The binder covers a patch of strands and proline- and glycine-rich loops, including the C-terminal tail, on a cupin domain-containing protein. It is a nanobody (VHH) that meets this surface with all three CDR loops and part of its framework. All structures and outcomes here come from computed predictions of the interface, not from measurements of affinity.

Target sequence: MHITRLADAKPFDPPGHRGVGPVRLQGGETAPTEGITVALSHYLPGGQAEMAPQPAETVYVVVAGELVVISEGTEETLRLYDSAHFTAGTLRQVTNRTQLPASILVIRPTGG

Starting binder sequence: EVQLVESGGGLVQAGGSLRLSCVASGIDVRYNYLAWYRQPPGNERDWVATIFRTTIFYADSVKGRFTVSRDNAKNTLYLQMNSLEPEDTATYYCWDDDNSIWGQGTLVTVSS

The two are predicted to dock like this:
Amino acid sequence: MHITRLADAKPFDPPGHRGVGPVRLQGGETAPTEGITVALSHYLPGGQAEMAPQPAETVYVVVAGELVVISEGTEETLRLYDSAHFTAGTLRQVTNRTQLPASILVIRPTGG
Amino acid sequence: EVQLVESGGGLVQAGGSLRLSCVASGIDVRYNYLAWYRQPPGNERDWVATIFRTTIFYADSVKGRFTVSRDNAKNTLYLQMNSLEPEDTATYYCWDDDNSIWGQGTLVTVSS
């Protein structure tokens, strides 16, 4: 068992994100995993992840606030505990259109 | 320690070709989720291409002109850029998503 305390979770700077503060919960050098990674991403009001492909299978779970996800020509609002699944290569954009912070878990396979 | 070091940038005439290299240490380029991004002067970083295991994706703006490849023995990721246009002028960055690490970038200038 490996526990990452949130106070020790490392922030990172993903490409194509504005007004988004992600931390890595499991995966990477400080918390190595066998096949999955988990990040926690905080979206400020107006925060956005640009339209970009998910080069690996990806799952989002909303854990605070709500976020608008645009993918495959559709737009969906995800609220607390709503989740979205993206196959590899799927384009998606994420936006916080509210006046409150929002947060998601991002779950993906690791290259190991 | 994970490191990515880009090289191969320079000044090239429109219509020309250039090959960029990203030498990796502390990871294995066969398995990691790796990408090329570029930052045009005065703009944000734009996604160019991604490689994860055997799957490769390209941005529409570079499809058919740019090719990603690897040399596993040299632990190196390449970006072959053909039919270059002035709009391709940017600093090009290598990104390792598994460890959330950027290289320092290599400047490409395409003149008319």
């Amino acid at each position: 068992m490996h526990i990452t305390r949130l106070a020790d979770a490392k922030p990172f700077d993903p490409p194509g994100h504005r007004g988004v503060g992600p931390v890595r919960l499991q995966g990477g050098e400080t918390a190595p995993t066998e096949g999955i990674t988990v990040a926690l991403s905080h979206y400020l009001p107006g925060g956005q992840a640009e339209m970009a492909p998910q080069p690996a299978e990806t799952v989002y779970v909303v854990v605070a606030g709500e976020l608008v996800v645009i993918s495959e020509g559709t737009e969906e609002t995800l609220r607390l505990y709503d989740s979205a699944h993206f196959t590899a290569g799927t384009l998606r954009q994420v936006t916080n259109r509210t006046q409150l912070p929002a947060s998601i878990l991002v779950i993906r396979p690791t290259g190991g | 320690e994970v490191q990515l070091v880009e090289s191969g940038g320079g000044l090239v005439q429109a219509g020309g070709s250039l090959r960029l290299s990203c030498v990796a240490s502390g990871i294995d380029v066969r398995y990691n989720y790796l990408a090329w991004y570029r930052q045009p002067p005065g703009n944000e970083r734009d996604w160019v291409a991604t490689i994860f295991r055997t799957t490769i994706f390209y941005a529409d703006s570079v499809k058919g002109r740019f090719t990603v490849s690897r040399d596993n023995a040299k632990n190196t990721l390449y970006l072959q850029m053909n039919s270059l246009e002035p709009e391709d002028t940017a600093t090009y960055y290598c990104w390792d998503d598994d460890n959330s690490i950027w290289g320092q970038g290599t400047l490409v200038t395409v003149s008319s």

Numbering is sequential along each chain rather than by an antibody scheme. Each variant is built on and compared with the parent sequence, meaning the best design up to that point.

## Variant 1: Y33R+D97S

Binder Y33 in CDR1 rests on target P55, while binder D97 in CDR3 forms a salt bridge with target R108 and a backbone hydrogen bond to target R24. Changing both is predicted to destabilize the complex, and the parent sequence stays. No reliable pose emerges. Removing an acid and adding a positive charge near R108 may both contribute.

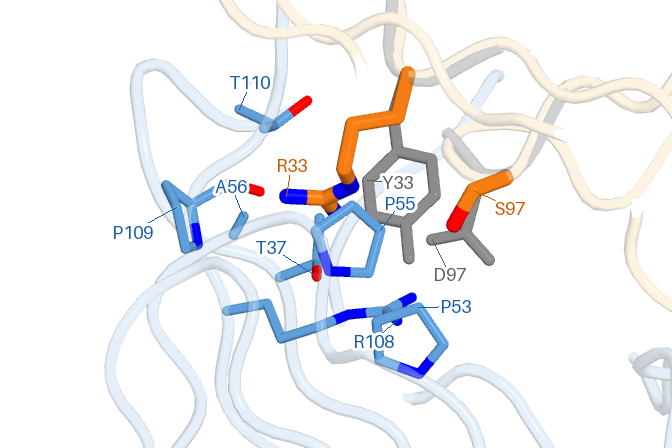
Y33R+D97S is laid onto the parent's pose near target P55, A56 and R108, with old side chains gray, new ones orange and target residues blue. Dashes in these pictures mark polar contacts in a single prediction; some don't hold up in repeat predictions, and the text doesn't count them.

## Variant 2: Y31R

Binder Y31 in CDR1 lies against G111 in the target's tail. Arginine comes out about level in the prediction and is not adopted. It keeps that contact and adds a hydrogen bond to the G111 backbone, apparently with little net benefit.

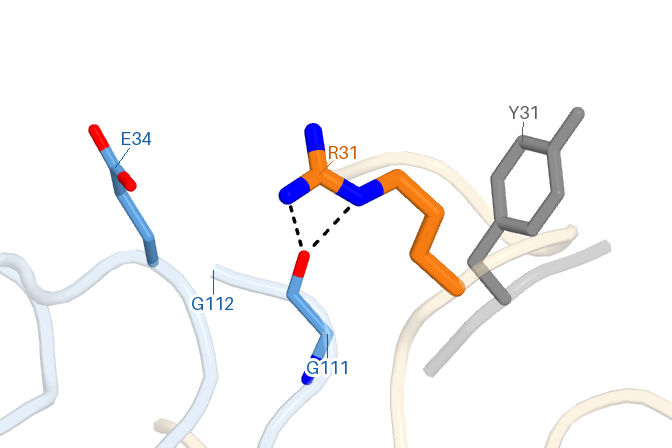
Y31R is shown with target E34, G111 and G112.

## Variant 3: N99D

Binder N99 in CDR3 only grazes target G28 and E29. Aspartate leaves the prediction essentially unchanged, so the parent sequence stands. D99 hydrogen-bonds to the E29 backbone, but binder F52, F57 and W95 lose contact with target A56, P55 and P14, respectively. The gain and losses may cancel.

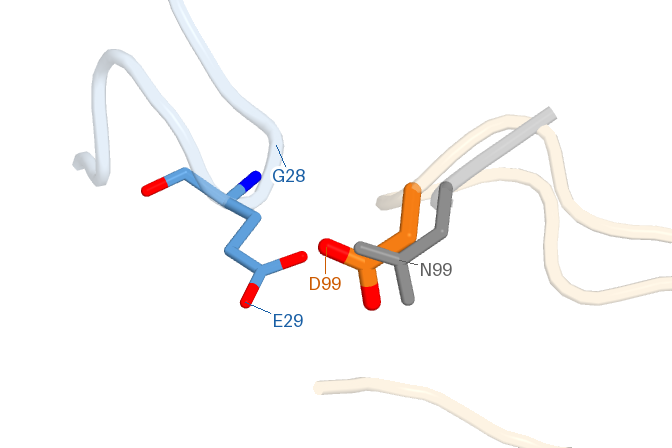
N99D appears beside target G28 and E29.

## Variant 4: F57W+D98E

Binder F57 in CDR2 sits on target P55 and G89, and binder D98 in CDR3 hydrogen-bonds to target T110 and the backbone of G111. The pair comes out behind in the prediction and is dropped. Its placement on the target is uncertain. Both side chains grow, so crowding at either site is possible.

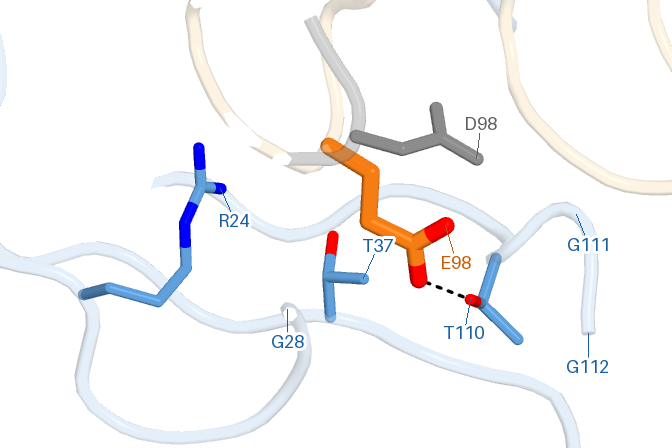
The D98E change is shown among target R24, T110 and G111.

## Variant 5: D97A

This change replaces only binder D97, the partner of target R108 and R24. Alanine is predicted to destabilize the complex, so aspartate stays. There is no dependable pose to inspect. Alanine can still make backbone hydrogen bonds but cannot pair with a charge, which points to the missing R108 salt bridge as the cause.

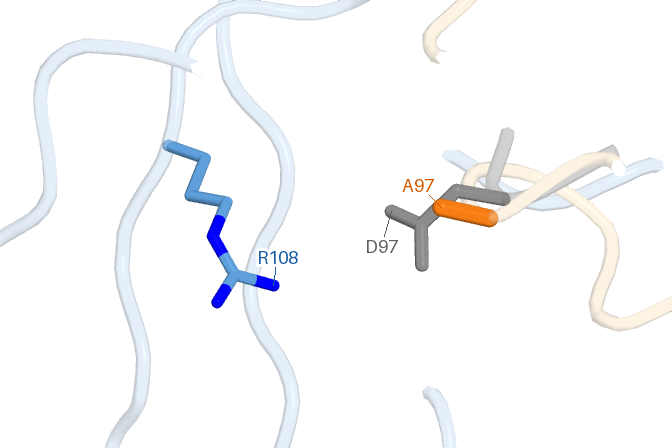
D97A is drawn next to target R108.

## Variant 6: F57I

Isoleucine replaces the ring of binder F57, which covers target P55 and G89. The prediction is roughly a tie, and the parent sequence is retained. I57 touches G89 but no longer P55, suggesting that an aromatic ring is dispensable here.

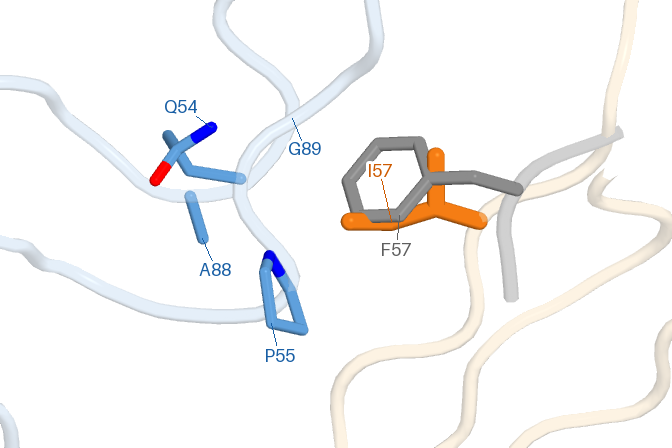
F57I is shown with target Q54, P55, A88 and G89.

## Variant 7: F57L

Leucine takes the place of binder F57 against target P55 and G89. It comes out ahead in the prediction, and F57L enters the parent sequence.

L57 keeps both contacts and also reaches target P53. Elsewhere, target R108 gains a contact with binder Y33 and a salt bridge with binder D98. Leucine branches farther from the backbone than isoleucine does, and that shape may suit the nonpolar proline rings better than either isoleucine or a flat phenyl ring.

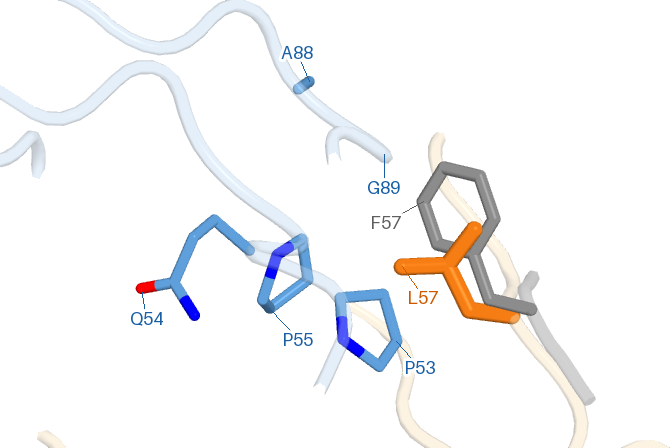
F57L appears with target P53, P55 and G89.

## Variant 8: Y31F+N32I+D98Y

Binder Y31 contacts target G111, and its neighbor N32 just brushes target G111 and G112. Binder D98 pairs with target R108 and hydrogen-bonds to T110 and G111. The combination is predicted to destabilize the complex and is not kept.

F31 makes backbone hydrogen bonds with G111 and G112, while I32 stays peripheral. Y98 lies against target G27, G28, T37 and T110, with hydrogen bonds to G28 and T33. These gains may not repay the loss of aspartate's polar bonds, or of contacts from binder Y33, F52 and L57 to target R108, P109 and P53.

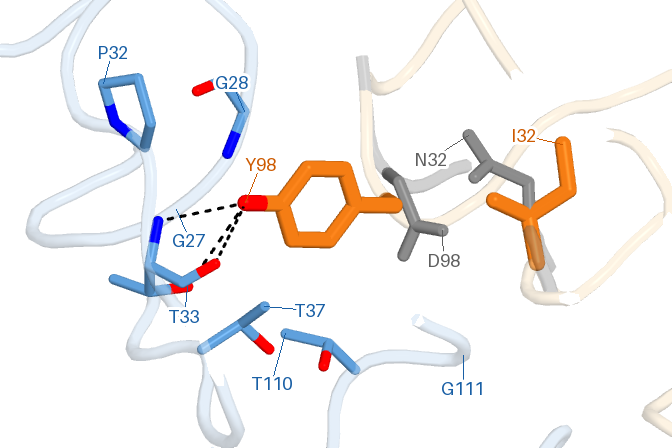
D98Y and N32I are shown near target G28, T33, T110 and G111.

## Variant 9: L57M+S100Y

Binder L57 covers target P53, P55 and G89, while binder S100 in CDR3 touches target F12 and hydrogen-bonds to R24. This variant falls behind in the prediction and is set aside. Without a trustworthy pose, a poorer fit of methionine cannot be distinguished from crowding by tyrosine.

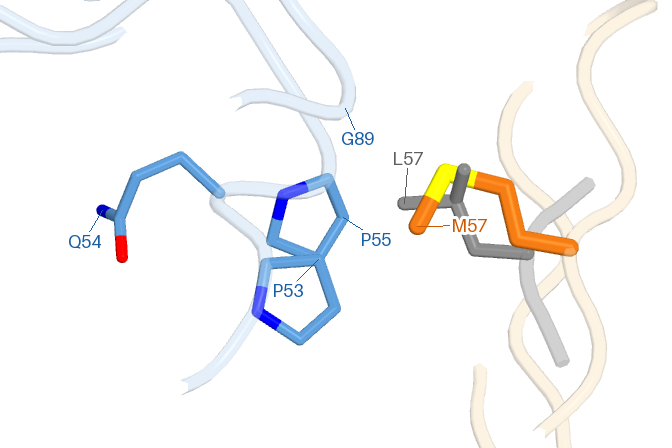
L57M is drawn with target P53, P55 and G89.

## Variant 10: Y33R+F52H+D98E

Binder Y33 rests on target P55 and R108, binder F52 in CDR2 on target A56, P109 and T110, and binder D98 bonds to target R108, T110 and G111. The three changes are predicted to destabilize the complex greatly, and none is kept. The pose is unresolved. Disturbing several contacts along the same stretch of target may explain the size of the loss.

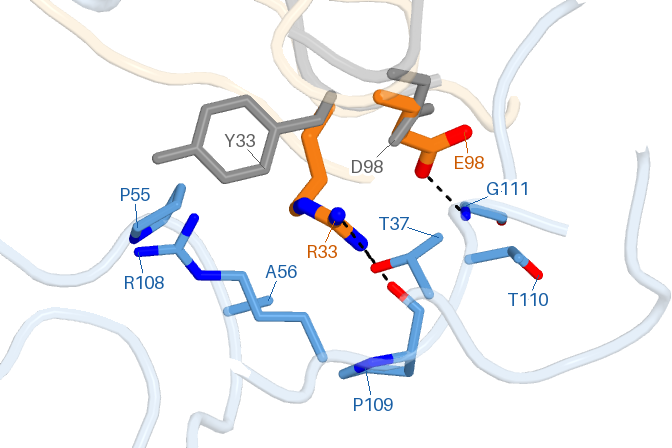
D98E and Y33R appear around target P55, R108 and T110.

## Variant 11: L57V+D98Y

Valine shortens binder L57, which spans target P53, P55 and G89, and tyrosine replaces binder D98 at target R108, T110 and G111. The variant comes out behind in the prediction and is discarded. No clear binding arrangement results. D98Y also features in variant 8, which casts suspicion on it, though neither variant isolates it.

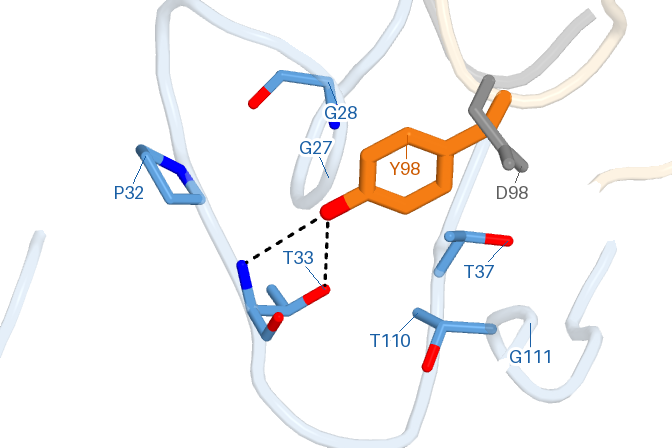
D98Y is shown among target G27, G28, T33 and T110.

## Variant 12: F52N+R53H

In CDR2, binder F52 lies across target A56, P109 and T110, and binder R53 hydrogen-bonds to the T110 backbone. The pair lands far behind in the prediction, leaving the parent sequence in place. The binder cannot be placed reliably. Asparagine probably gives up nonpolar contact, and histidine may be too short to replace arginine's bond.

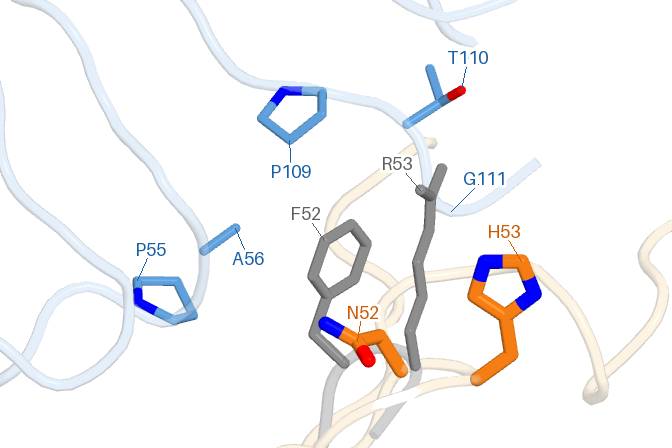
F52N+R53H is drawn beside target A56, P109 and T110.

## Variant 13: N32I+Y33R

Binder N32 skims target G111 and G112, while binder Y33 leans on target P55 and R108. These changes are predicted to destabilize the complex and are not carried forward. The geometry is again uncertain. Repulsion between R33 and target R108 would fit every variant containing Y33R, but each has other changes too.

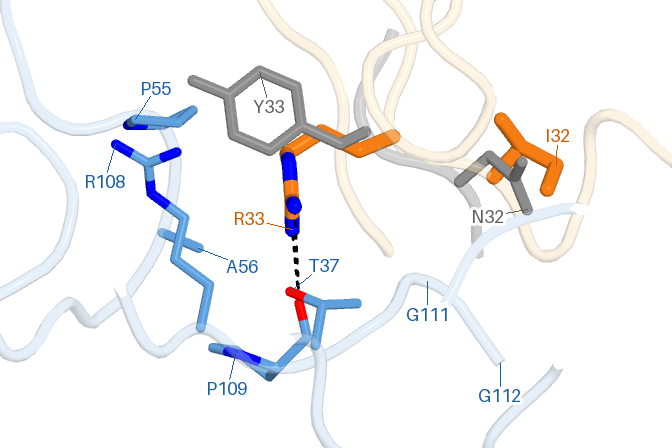
N32I+Y33R is shown with target P55, R108 and G111.

## Variant 14: Y31M+F52Y+N99Y

Binder Y31 touches target G111, and binder F52 touches target A56, P109 and T110. In the current parent sequence, binder N99 hydrogen-bonds to the backbone of target E29. The variant trails in the prediction and is dropped.

M31 keeps the G111 contact, and Y99 lies against target G28 and E29 without the hydrogen bond. Y52 retains only A56, hinting that its added hydroxyl is poorly accommodated, although the other changes may share the cost.

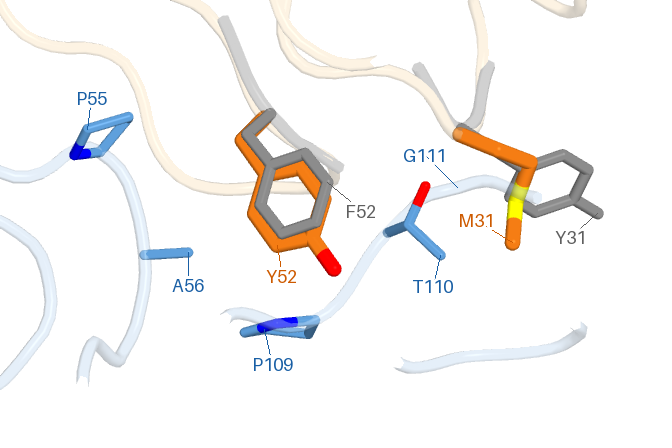
F52Y and Y31M appear with target A56, P109, T110 and G111.

## Variant 15: R53N+D98H+S100M

Binder R53 bonds to the backbone of target T110, binder D98 engages target R108, T110 and G111, and binder S100 meets target F12 and R24. Replacing all three is predicted to destabilize the complex severely, so the parent sequence stays. No convincing pose is found. Weakening two polar links to the target's tail at once is a plausible cause.

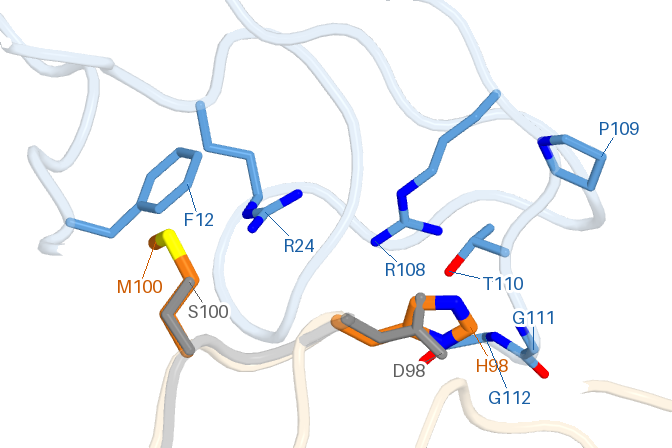
D98H and S100M are laid onto the parent's pose near target F12, R24, R108 and T110.

## Variant 16: T50M+L57N+S100I

Binder T50 in CDR2 shares target P55 with binder L57, which also reaches P53 and G89. Binder S100 contacts target F12 and R24. This set comes out far behind in the prediction and is rejected. Its contacts cannot be assigned, but a larger residue at 50 and a polar one at 57 could spoil the fit around P55.

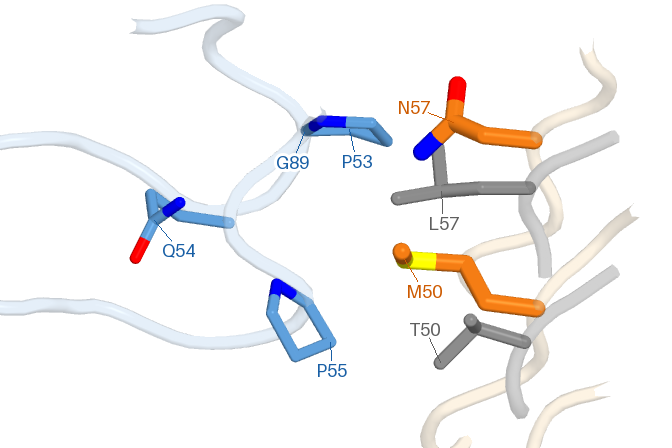
L57N and T50M are shown with target P53, P55 and G89.

## Variant 17: Y31R+D97E

Binder Y31 lies on target G111, and binder D97 holds target R108 by a salt bridge and R24 by a backbone hydrogen bond. The pair is predicted to stabilize the complex greatly, and both changes join the parent sequence.

E97 preserves both interactions, and R31 hydrogen-bonds to the G111 backbone. Binder Y33 gains a hydrogen bond to the backbone of target P109, and both it and binder D98 settle against G111. Meanwhile, D98 loses its salt bridge to R108, and binder V2 leaves target E29.

Y31R alone made little difference on an earlier parent, so the longer acid at 97, or its combination with R31, is the likelier source of the gain. Glutamate may reach R108 with better geometry.

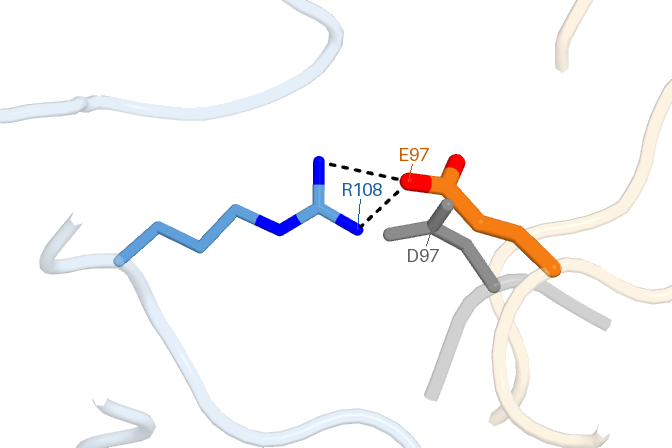
D97E is drawn beside target R108.

## Variant 18: Y33I+N99D+S100M

Binder Y33 now contacts target P55, A56, R108 and G111 and hydrogen-bonds to the P109 backbone. Binder N99 has no consistent partner, and binder S100 only grazes target F12, D13 and R24. The variant comes out ahead in the prediction, and all three changes are kept.

I33 retains P55 and A56, and M100 lies against F12 and R24. D99 touches target G28 and E29 and hydrogen-bonds to the E29 backbone, though this brings two negative charges close together. Binder V2 and I27 also gain contact with E29, and binder R31 trades its bond to the G111 backbone for one to the backbone of target T33. Binder L57 and D98 no longer press against target P53 and G111, respectively.

Methionine's nonpolar reach and the closer fit around E29 may outweigh the losses. No single change can be credited, since N99D alone was neutral earlier and S100M also appears in variant 15.

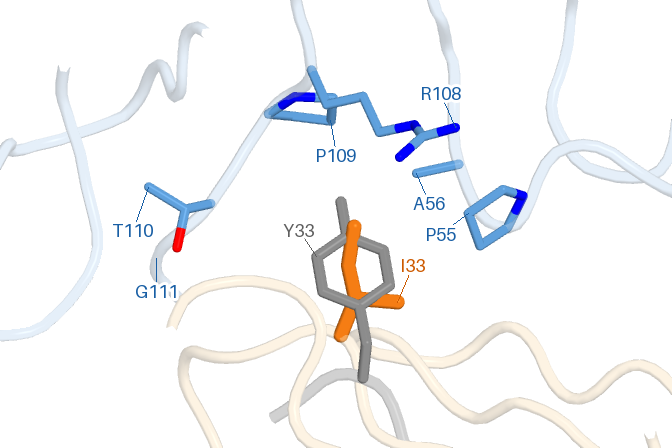
Y33I is shown with target P55, A56, R108 and P109.

## The resulting design

The best design overall is variant 18, which carries Y31R+Y33I+F57L+D97E+N99D+S100M. It comes out far ahead of the starting binder in the prediction, and its interface is modelled with confidence.

Final binder sequence: EVQLVESGGGLVQAGGSLRLSCVASGIDVRRNILAWYRQPPGNERDWVATIFRTTILYADSVKGRFTVSRDNAKNTLYLQMNSLEPEDTATYYCWDEDDMIWGQGTLVTVSS

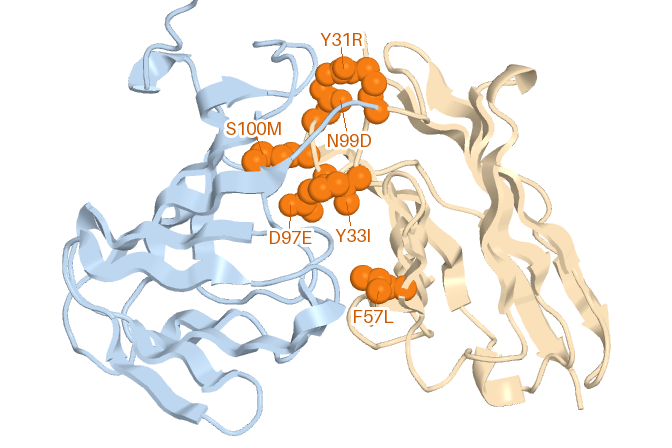
The whole final complex is shown with the target pale blue, the binder pale orange and side chains that differ from the start as orange spheres.

## What this target wants from a binder

The predictions favor an acid at binder position 97 to pair with target R108, with glutamate, alongside R31, faring best. Around target P55, A56 and P109, they favor nonpolar side chains of the appropriate shape: leucine at binder 57, phenylalanine at 52, and isoleucine or tyrosine at 33, supported by T50. Binder R31, R53 and D98 supply hydrogen bonds to the target's tail.

In the final combination, binder M100 covers target F12 and R24, and binder D99 meets the target loop at E29. The framework aromatics Y37 and W102, with CDR3 W95, rest on target P15, and binder W47 on target P53, though no variant tests them.

The clearest thing to avoid is removing the acid at binder 97. The predictions also disfavor arginine at 33, replacements of F52, R53 or D98, and a polar residue at 57, but those warnings rest on variants with several changes at once.